# Shaping a minibinder against a bacterial lysozyme inhibitor

The target is the inhibitor of vertebrate lysozyme from Pseudomonadota, a protein that shields bacteria from an enzyme that attacks their cell wall.

Target sequence: MSFNPMQGASVMKKTLIALFLSFTMLSAYAQSDLTVSSLATHNETKAAFEKMVGKHPLPRWVTEGGTHSQNRQVNIDGKHFLVLNACKPHDCAAQNIAVLYSAEAKKMAGVFSTRDDKASSQTLIWLNMDDDLSIDGKTVLLAALTGSLENHPDQFNFK

Starting binder: MKVTREQLEHFLRAMSLSYFPDGDNESLEKKLEDYADRVTGKDKTFEELLKEVLEIINEELKEQ

Co-folded model of the target and the binder:
């Protein structure tokens, strides 16, 4: 008959692991609730959003609430970003916005798109793009605007 | 700024999928690969890349 002296230590370790897992699950729920309009209004993100927009005259629906798509996580240059996407209510093809946000990297950048299908034209306004996010950041933001990120999420997780 | 081959491939894939979401246009993929060969390591702005690639895509759409 052999004793297993590790049973007591195993119970204590399982208790600590359960508490730790509860904390991490709560963080995941908070991340999934973010929208472009909540970035504009919440205390933790409002200042970064205002810095991102700067003096660009964005329409009211951006901060009041647009039609939101599901958030995605991507990696760009070794940093983790949340990609948020919203469009003009009842006119999604005409105006949409995509935002890259990382609380850890303290970065918020984006692109606002206006389309005129009759003129076959699109205008892009880049918001707070810096050198670290230059090509890959703009690539992900374009993919979010076009729906390619939603359709092919594995194609846009850059290192 | 100098465009790395990896960043260029990321961008060209995004552009191809925007116009051909099934990812099944071999003619465009070859034209974009030839473009990547020409511009890797060159000094380009994102706006220049976008304009040049849109010209390639528009030509491909006319051939359809």
């Amino acid at each position: 008959m052999s004793f297993n002296p590790m049973q007591g230590a195993s119970v204590m370790k399982k208790t600590l692991i359960a508490l730790f897992l509860s904390f991490t699950m709560l963080s995941a729920y908070a991340q999934s609730d973010l929208t472009v309009s909540s970035l504009a209004t919440h205390n933790e993100t409002k200042a970064a959003f205002e810095k991102m927009v700067g003096k660009h005259p964005l329409p009211r629906w951006v901060t009041e609430g647009g039609t939101h798509s599901q958030n995605r996580q991507v990696n760009i240059d070794g940093k983790h970003f949340l990609v948020l996407n919203a469009c003009k209510p009842h006119d999604c093809a005409a105006q949409n916005i995509a935002v890259l946000y990382s609380a850890e990297a303290k970065k918020m950048a984006g692109v606002f798109s206006t389309r005129d299908d009759k003129a076959s034209s699109q205008t892009l306004i880049w918001l707070n793009m810096d050198d670290d996010l230059s090509i890959d950041g703009k690539t992900v933001l374009l993919a979010a605007l076009t729906g390619s990120l939603e359709n092919h999420p594995d194609q846009f997780n850059f290192k | 700024m100098k465009v790395t081959r990896e960043q260029l491939e990321h961008f060209l894939r995004a552009m191809s999928l925007s116009y051909f979401p099934d990812g099944d246009n071999e003619s465009l993929e070859k034209k974009l690969e030839d473009y990547a060969d020409r511009v890797t390591g060159k000094d380009k702005t994102f706006e220049e890349l976008l304009k040049e690639v849109l010209e390639i895509i528009n030509e491909e759409l006319k051939e359809q």

The site centers on a helical stretch of the target, where hydrophobic I135 and L142 mix with charged D136 and K138, flanked by aromatic W126, F156 and F158. The 64-residue binder approaches mainly with helices 1 and 3. Every substitution is in the binder, and every residue numbered above 100 is the target's.

All structures and binding effects here are computed, not measured. Each design is built on, and compared with, the best so far: the working design.

## Helices 1 and 3 across the site

Q: Binder Q7 rests on target I135, S18 hydrogen-bonds to T146, and L50 in helix 3 grazes L124. Do Q7N, S18N and L50K reduce binding?

A: No, predicted binding increases, and this becomes the working design. N7 keeps I135 and adds a hydrogen bond to D136, N18 packs against T146 without the old hydrogen bond, and K50 lies along L124 and L142. These gains may outweigh the loss of binder E47's salt bridge to K138, though no single substitution can take the credit.

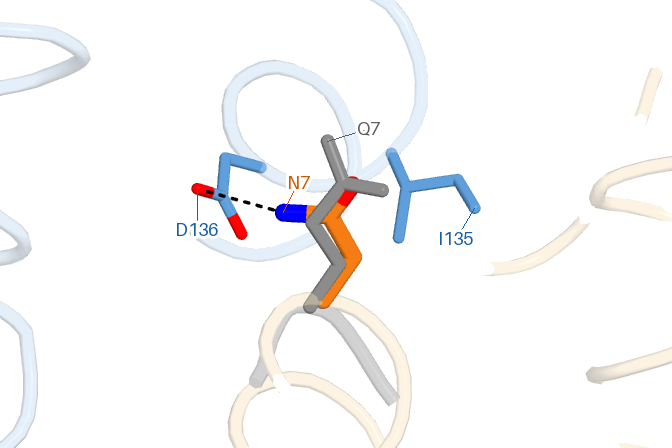
Q7N beside target I135 and D136, with the old side chain gray, the new one orange and target residues blue. Each close-up shows one of several predicted models, with close polar atoms joined by dashes; the text follows the consensus of the predictions, so the two can differ.

Q: In helix 1, H10 hydrogen-bonds to target D136 and touches F158, while A14 sits against F156. Do H10W and A14I disrupt association?

A: Yes, predicted association is severely disrupted. No reliable bound arrangement emerges, perhaps because two larger side chains crowd this face of the helix.

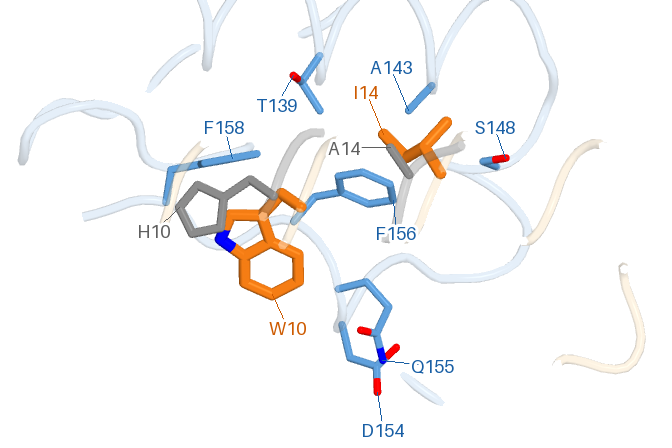
H10W and A14I near target T139, A143, F156 and F158.

Q: A14 meets target F156, and N18, a turn along, meets T146. Could you check whether A14V with N18H gives the target a stronger partner?

A: No, a weaker one is predicted. V14 adds T139 and A143, and H18 keeps T146, but binder P21 loses its backbone hydrogen bond to H152. Extra bulk may gain local contact at the expense of the overall fit.

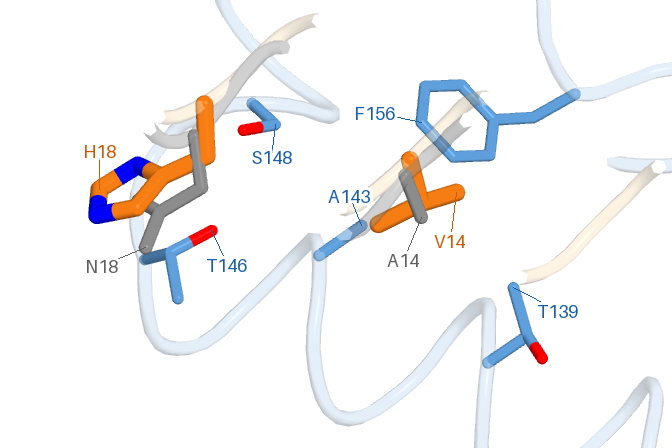
A14V and N18H near target T139, A143, T146 and F156.

Q: Binder L17 lies against target H152, Q155 and F156, and E47 hydrogen-bonds to W126. What do L17F and E47P do to affinity?

A: They lower predicted affinity sharply, leaving the binder's placement uncertain. Proline cannot reproduce glutamate's side-chain hydrogen bonding and may distort helix 3, while phenylalanine may fit poorly in leucine's space.

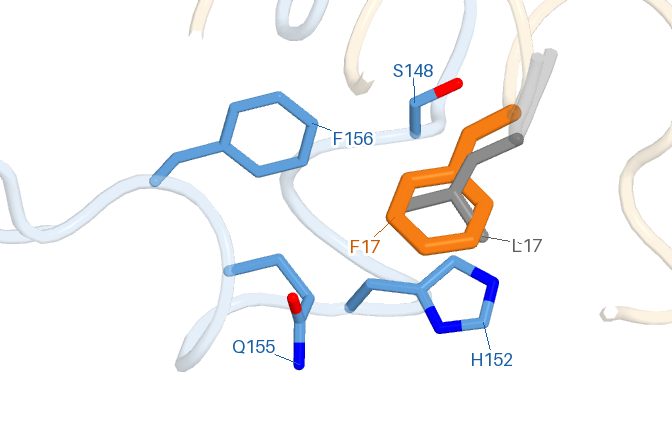
L17F near target H152, Q155 and F156.

Q: Binder R13 skims target Q155, F46 packs against W126, K138 and L142, and K50 meets L124 and L142. Imagine changing only R13K, F46I and K50H. How would affinity compare?

A: Predicted affinity is far lower, with no dependable model of the complex. Losing F46's broad ring is a plausible cause, but the three effects cannot be separated.

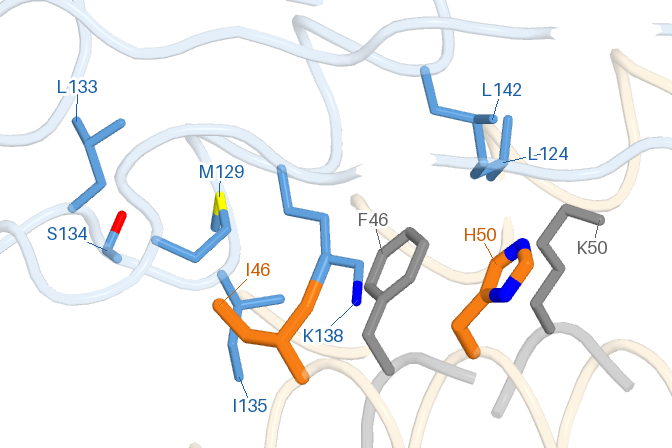
F46I and K50H near target L124, I135, K138 and L142.

## Around target I135 and D136

Q: Binder H10 and E47 hydrogen-bond to target D136 and W126 respectively, and L17 covers the loop around Q155. Do H10V, L17N and E47D reduce binding?

A: Yes, predicted binding falls steeply, and the binder finds no clear position. Valine's side chain cannot hydrogen-bond, asparagine removes hydrophobic surface, and aspartate shortens the reach, so all three could contribute.

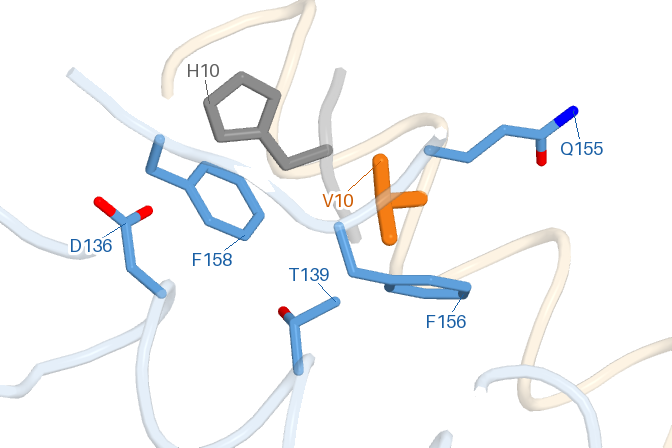
H10V near target D136, T139 and F158.

Q: H10 bonds to target D136, and P21, in the loop after helix 1, makes a backbone hydrogen bond with H152. Do H10I and P21Q disrupt association?

A: Yes, badly, in the prediction. With no trustworthy structure, the likely suspects are the loss of a polar partner for D136 and a loop made floppier without proline.

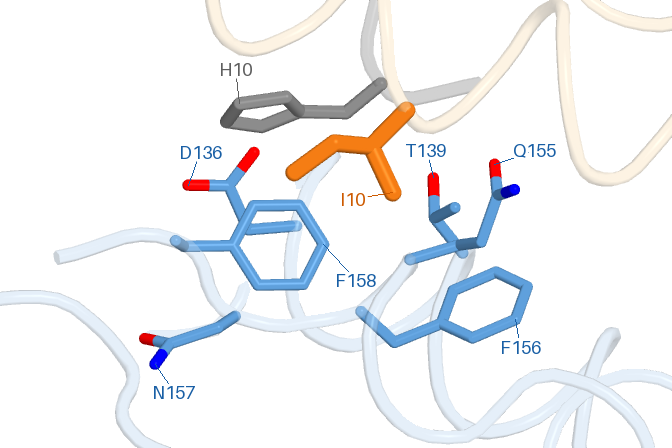
H10I near target D136, N157 and F158.

Q: Binder N7 touches target I135 and bonds to D136, while M15 only brushes L142. Would N7I with M15I make a stronger partner?

A: No, a much weaker one is expected. The binder docks differently, with I7 on F156 and F158 and I15 on I135. Trading a polar contact for hydrophobic surface may encourage this poorer arrangement.

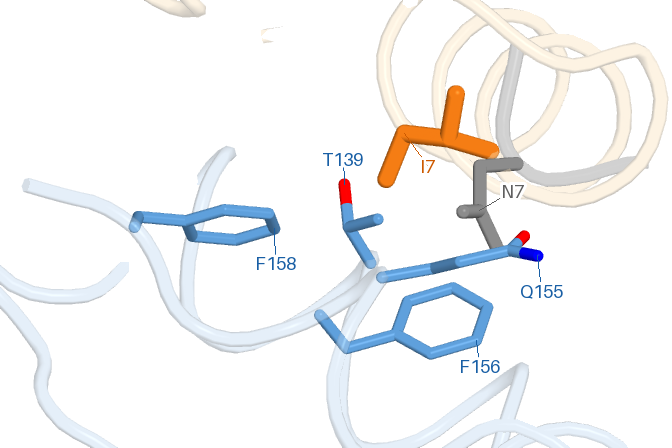
N7I near target F156 and F158, with the old binder laid onto the new pose.

Q: V3, in the binder's opening loop, rests on target I135, and H10 contacts D136 and F158. Tell me what V3M and H10Y do to affinity.

A: They greatly lower computed affinity, and no convincing complex forms. Tyrosine can hydrogen-bond, but its longer side chain may misplace the donor. Methionine's share is unclear.

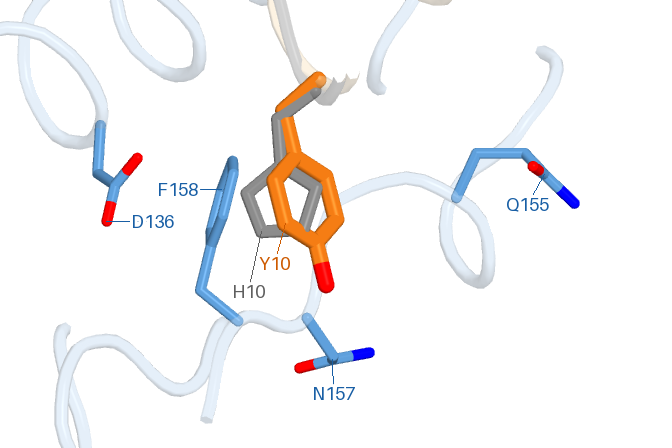
H10Y near target D136, Q155 and F158.

Q: N7 engages target I135 and D136, while F11, a turn along helix 1, lightly touches I135, T139 and L142. How would a version differing only by N7Y and F11W compare?

A: Its predicted affinity is lower. The binder adopts another orientation, with Y7 on F156 and W11 just skimming I135 and T139. The larger side chains may not fit the previous arrangement.

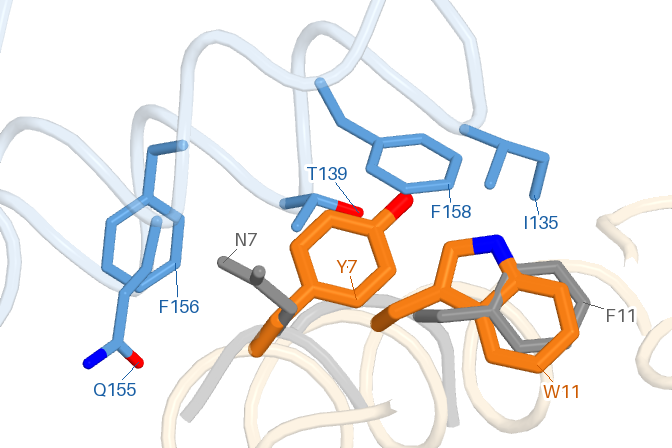
N7Y and F11W near target I135, T139 and F156, with the old binder laid onto the new pose.

Q: H10 hydrogen-bonds to target D136, and L49 in helix 3 hardly reaches I135. Do H10R and L49F reduce binding?

A: No, predicted binding increases, and both join the working design. R10 forms a salt bridge with D136, while F49 has no lasting target contact. The binder shifts, seating F11 against I135 and K138 with a backbone hydrogen bond to T139. N7 loses its bond to D136, and L17 leaves H152 and Q155. Arginine's flexible reach and positive charge probably suit the aspartate, though F49 may help indirectly.

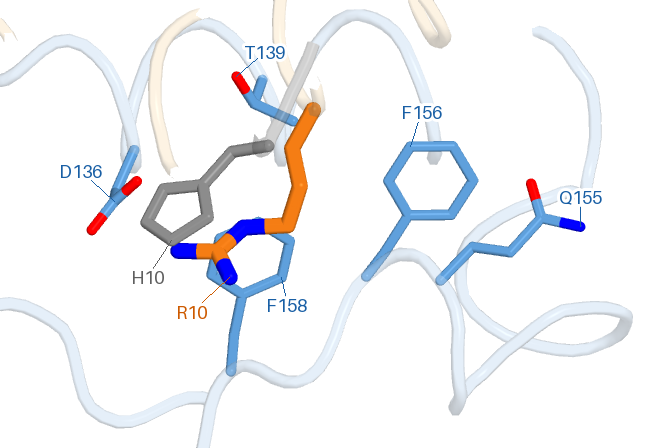
H10R near target D136, T139 and F158.

Q: Binder V3 and N7 both lean on target I135. Do V3I and N7H disrupt association?

A: Yes, modelled association suffers greatly. H7 touches I135 and D136, but I3 has no stable contact. Binder M1 leaves S134, Y19 leaves L124, and N18 loses a hydrogen bond to L142's backbone. Added bulk near I135 may unsettle the whole helix.

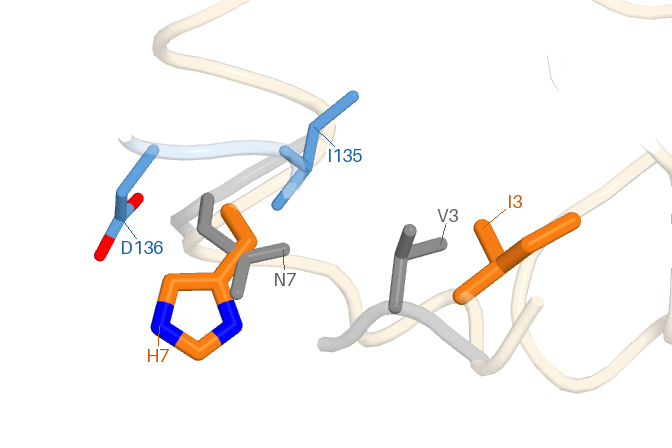
N7H and V3I beside target I135 and D136.

## The middle of helix 1 and its surroundings

Q: Neither R13 in helix 1 nor L32 in helix 2 consistently touches the target. Could you check whether R13K with L32F makes a stronger partner?

A: Yes, a stronger one is predicted, and both are carried forward. K13 packs against target Q155 and F156, while F32 stays off the interface. Binder N18 trades its hydrogen bond to L142's backbone for one to R115, and Y19 leaves L124. Lysine's slimmer tip may suit the target loop, or F32 may adjust the binder's internal packing. The earlier failure involving R13K may therefore reflect its companions or its different background.

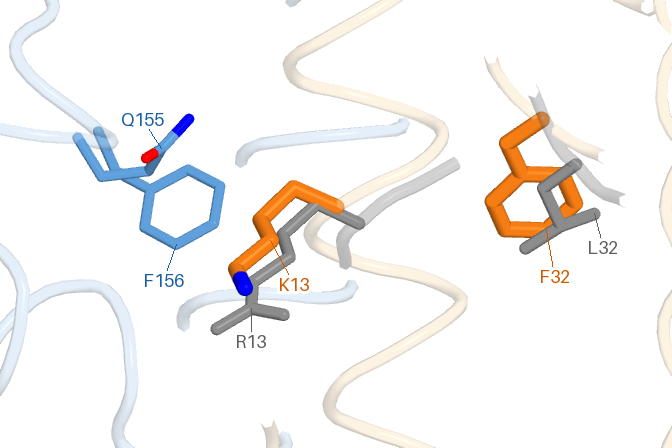
R13K and L32F, shown with target Q155 and F156.

Q: F11 now packs against target I135, K138 and L142, and K50 against W126. What do F11Y and K50W do to affinity?

A: They lower predicted affinity substantially. Y11 touches I135 and T139 but gives up K138, L142 and the backbone hydrogen bond, while W50 meets L124 instead of W126. Tyrosine's hydroxyl may be hard to bury here, and tryptophan's bulk could add to the cost.

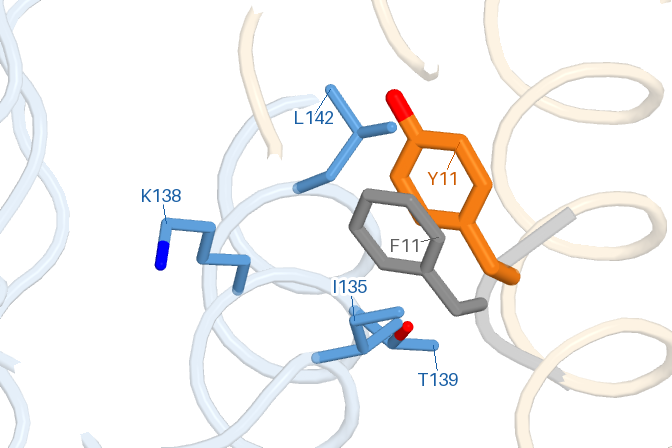
F11Y among target I135, K138, T139 and L142.

Q: Binder A14 nestles against target L142 and F156, and L17 also touches F156. Imagine changing only A14L and L17M. How would affinity compare?

A: Expected affinity is much lower. L14 reaches L142 and A143, but neither new residue holds F156, and F11 loses its backbone hydrogen bond to T139. Leucine may wedge the helix away from a surface that alanine lets it approach.

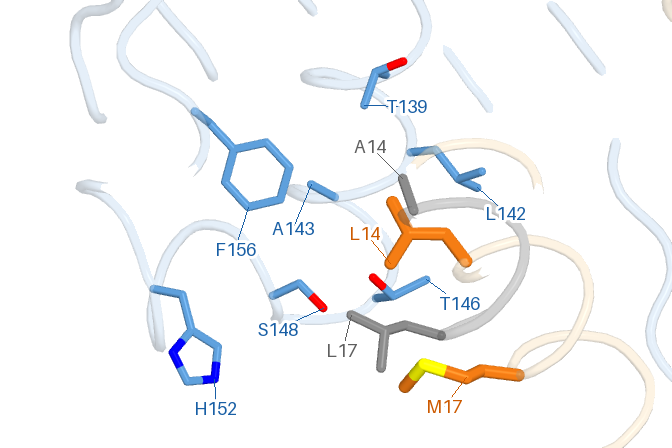
A14L and L17M near target L142, A143 and F156.

Q: F11 and A14 share target L142, while binder T45, in the loop before helix 3, grazes D131. Do F11V, A14I and T45I reduce binding?

A: Yes, predicted binding drops heavily, with no credible docked structure. Shrinking position 11 may leave a gap while enlarging position 14 causes crowding. The role of T45I is unresolved.

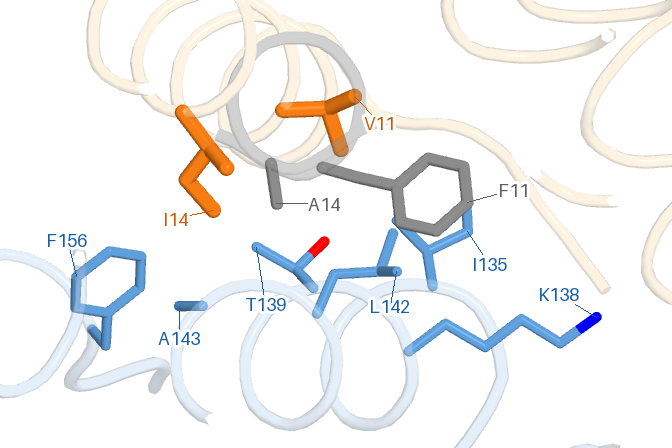
A14I and F11V near target I135, T139, L142 and F156.

## The interface as a whole

The best design carries Q7N, H10R, R13K, S18N, L32F, L49F and L50K. It is predicted to bind far better than the starting binder, with a confidently modelled interface.

Final binder: MKVTRENLERFLKAMSLNYFPDGDNESLEKKFEDYADRVTGKDKTFEEFKKEVLEIINEELKEQ

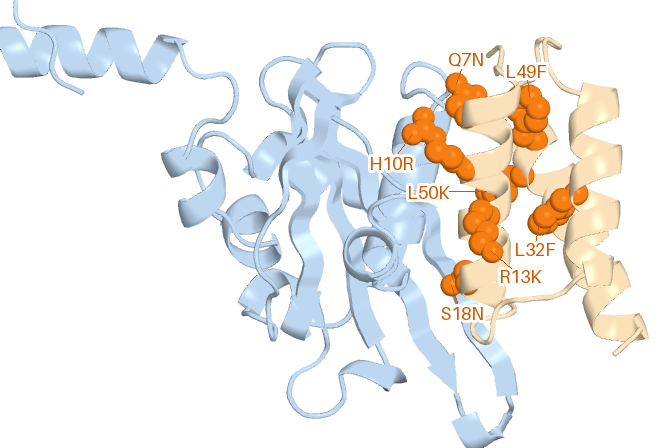
The final complex, with the target pale blue, the binder pale orange and side chains that differ from the start as orange spheres.

The predictions favor a hydrophobic center. Binder F11 covers target I135, K138 and L142, while F46 covers W126, M129, I135 and K138. M1, V3 and a compact N7 gather around I135, and M15 and K50 add packing against W126. Position 14 appears to need alanine's small size beside L142 and F156, with K13 and L17 also lying against F156.

Around that center, the models favor well-placed polar groups: arginine at position 10 for a salt bridge to target D136 and a hydrogen bond to N157's backbone, and asparagine at 18 for hydrogen bonds to R115 and Q122.

They argue against larger side chains at binder position 14, replacements for F11, L17 or F46, isoleucine or rings at 7, and valine, isoleucine, tyrosine or tryptophan at 10. Because every design changes several residues at once, these preferences are inferences, best supported where the same pattern recurs.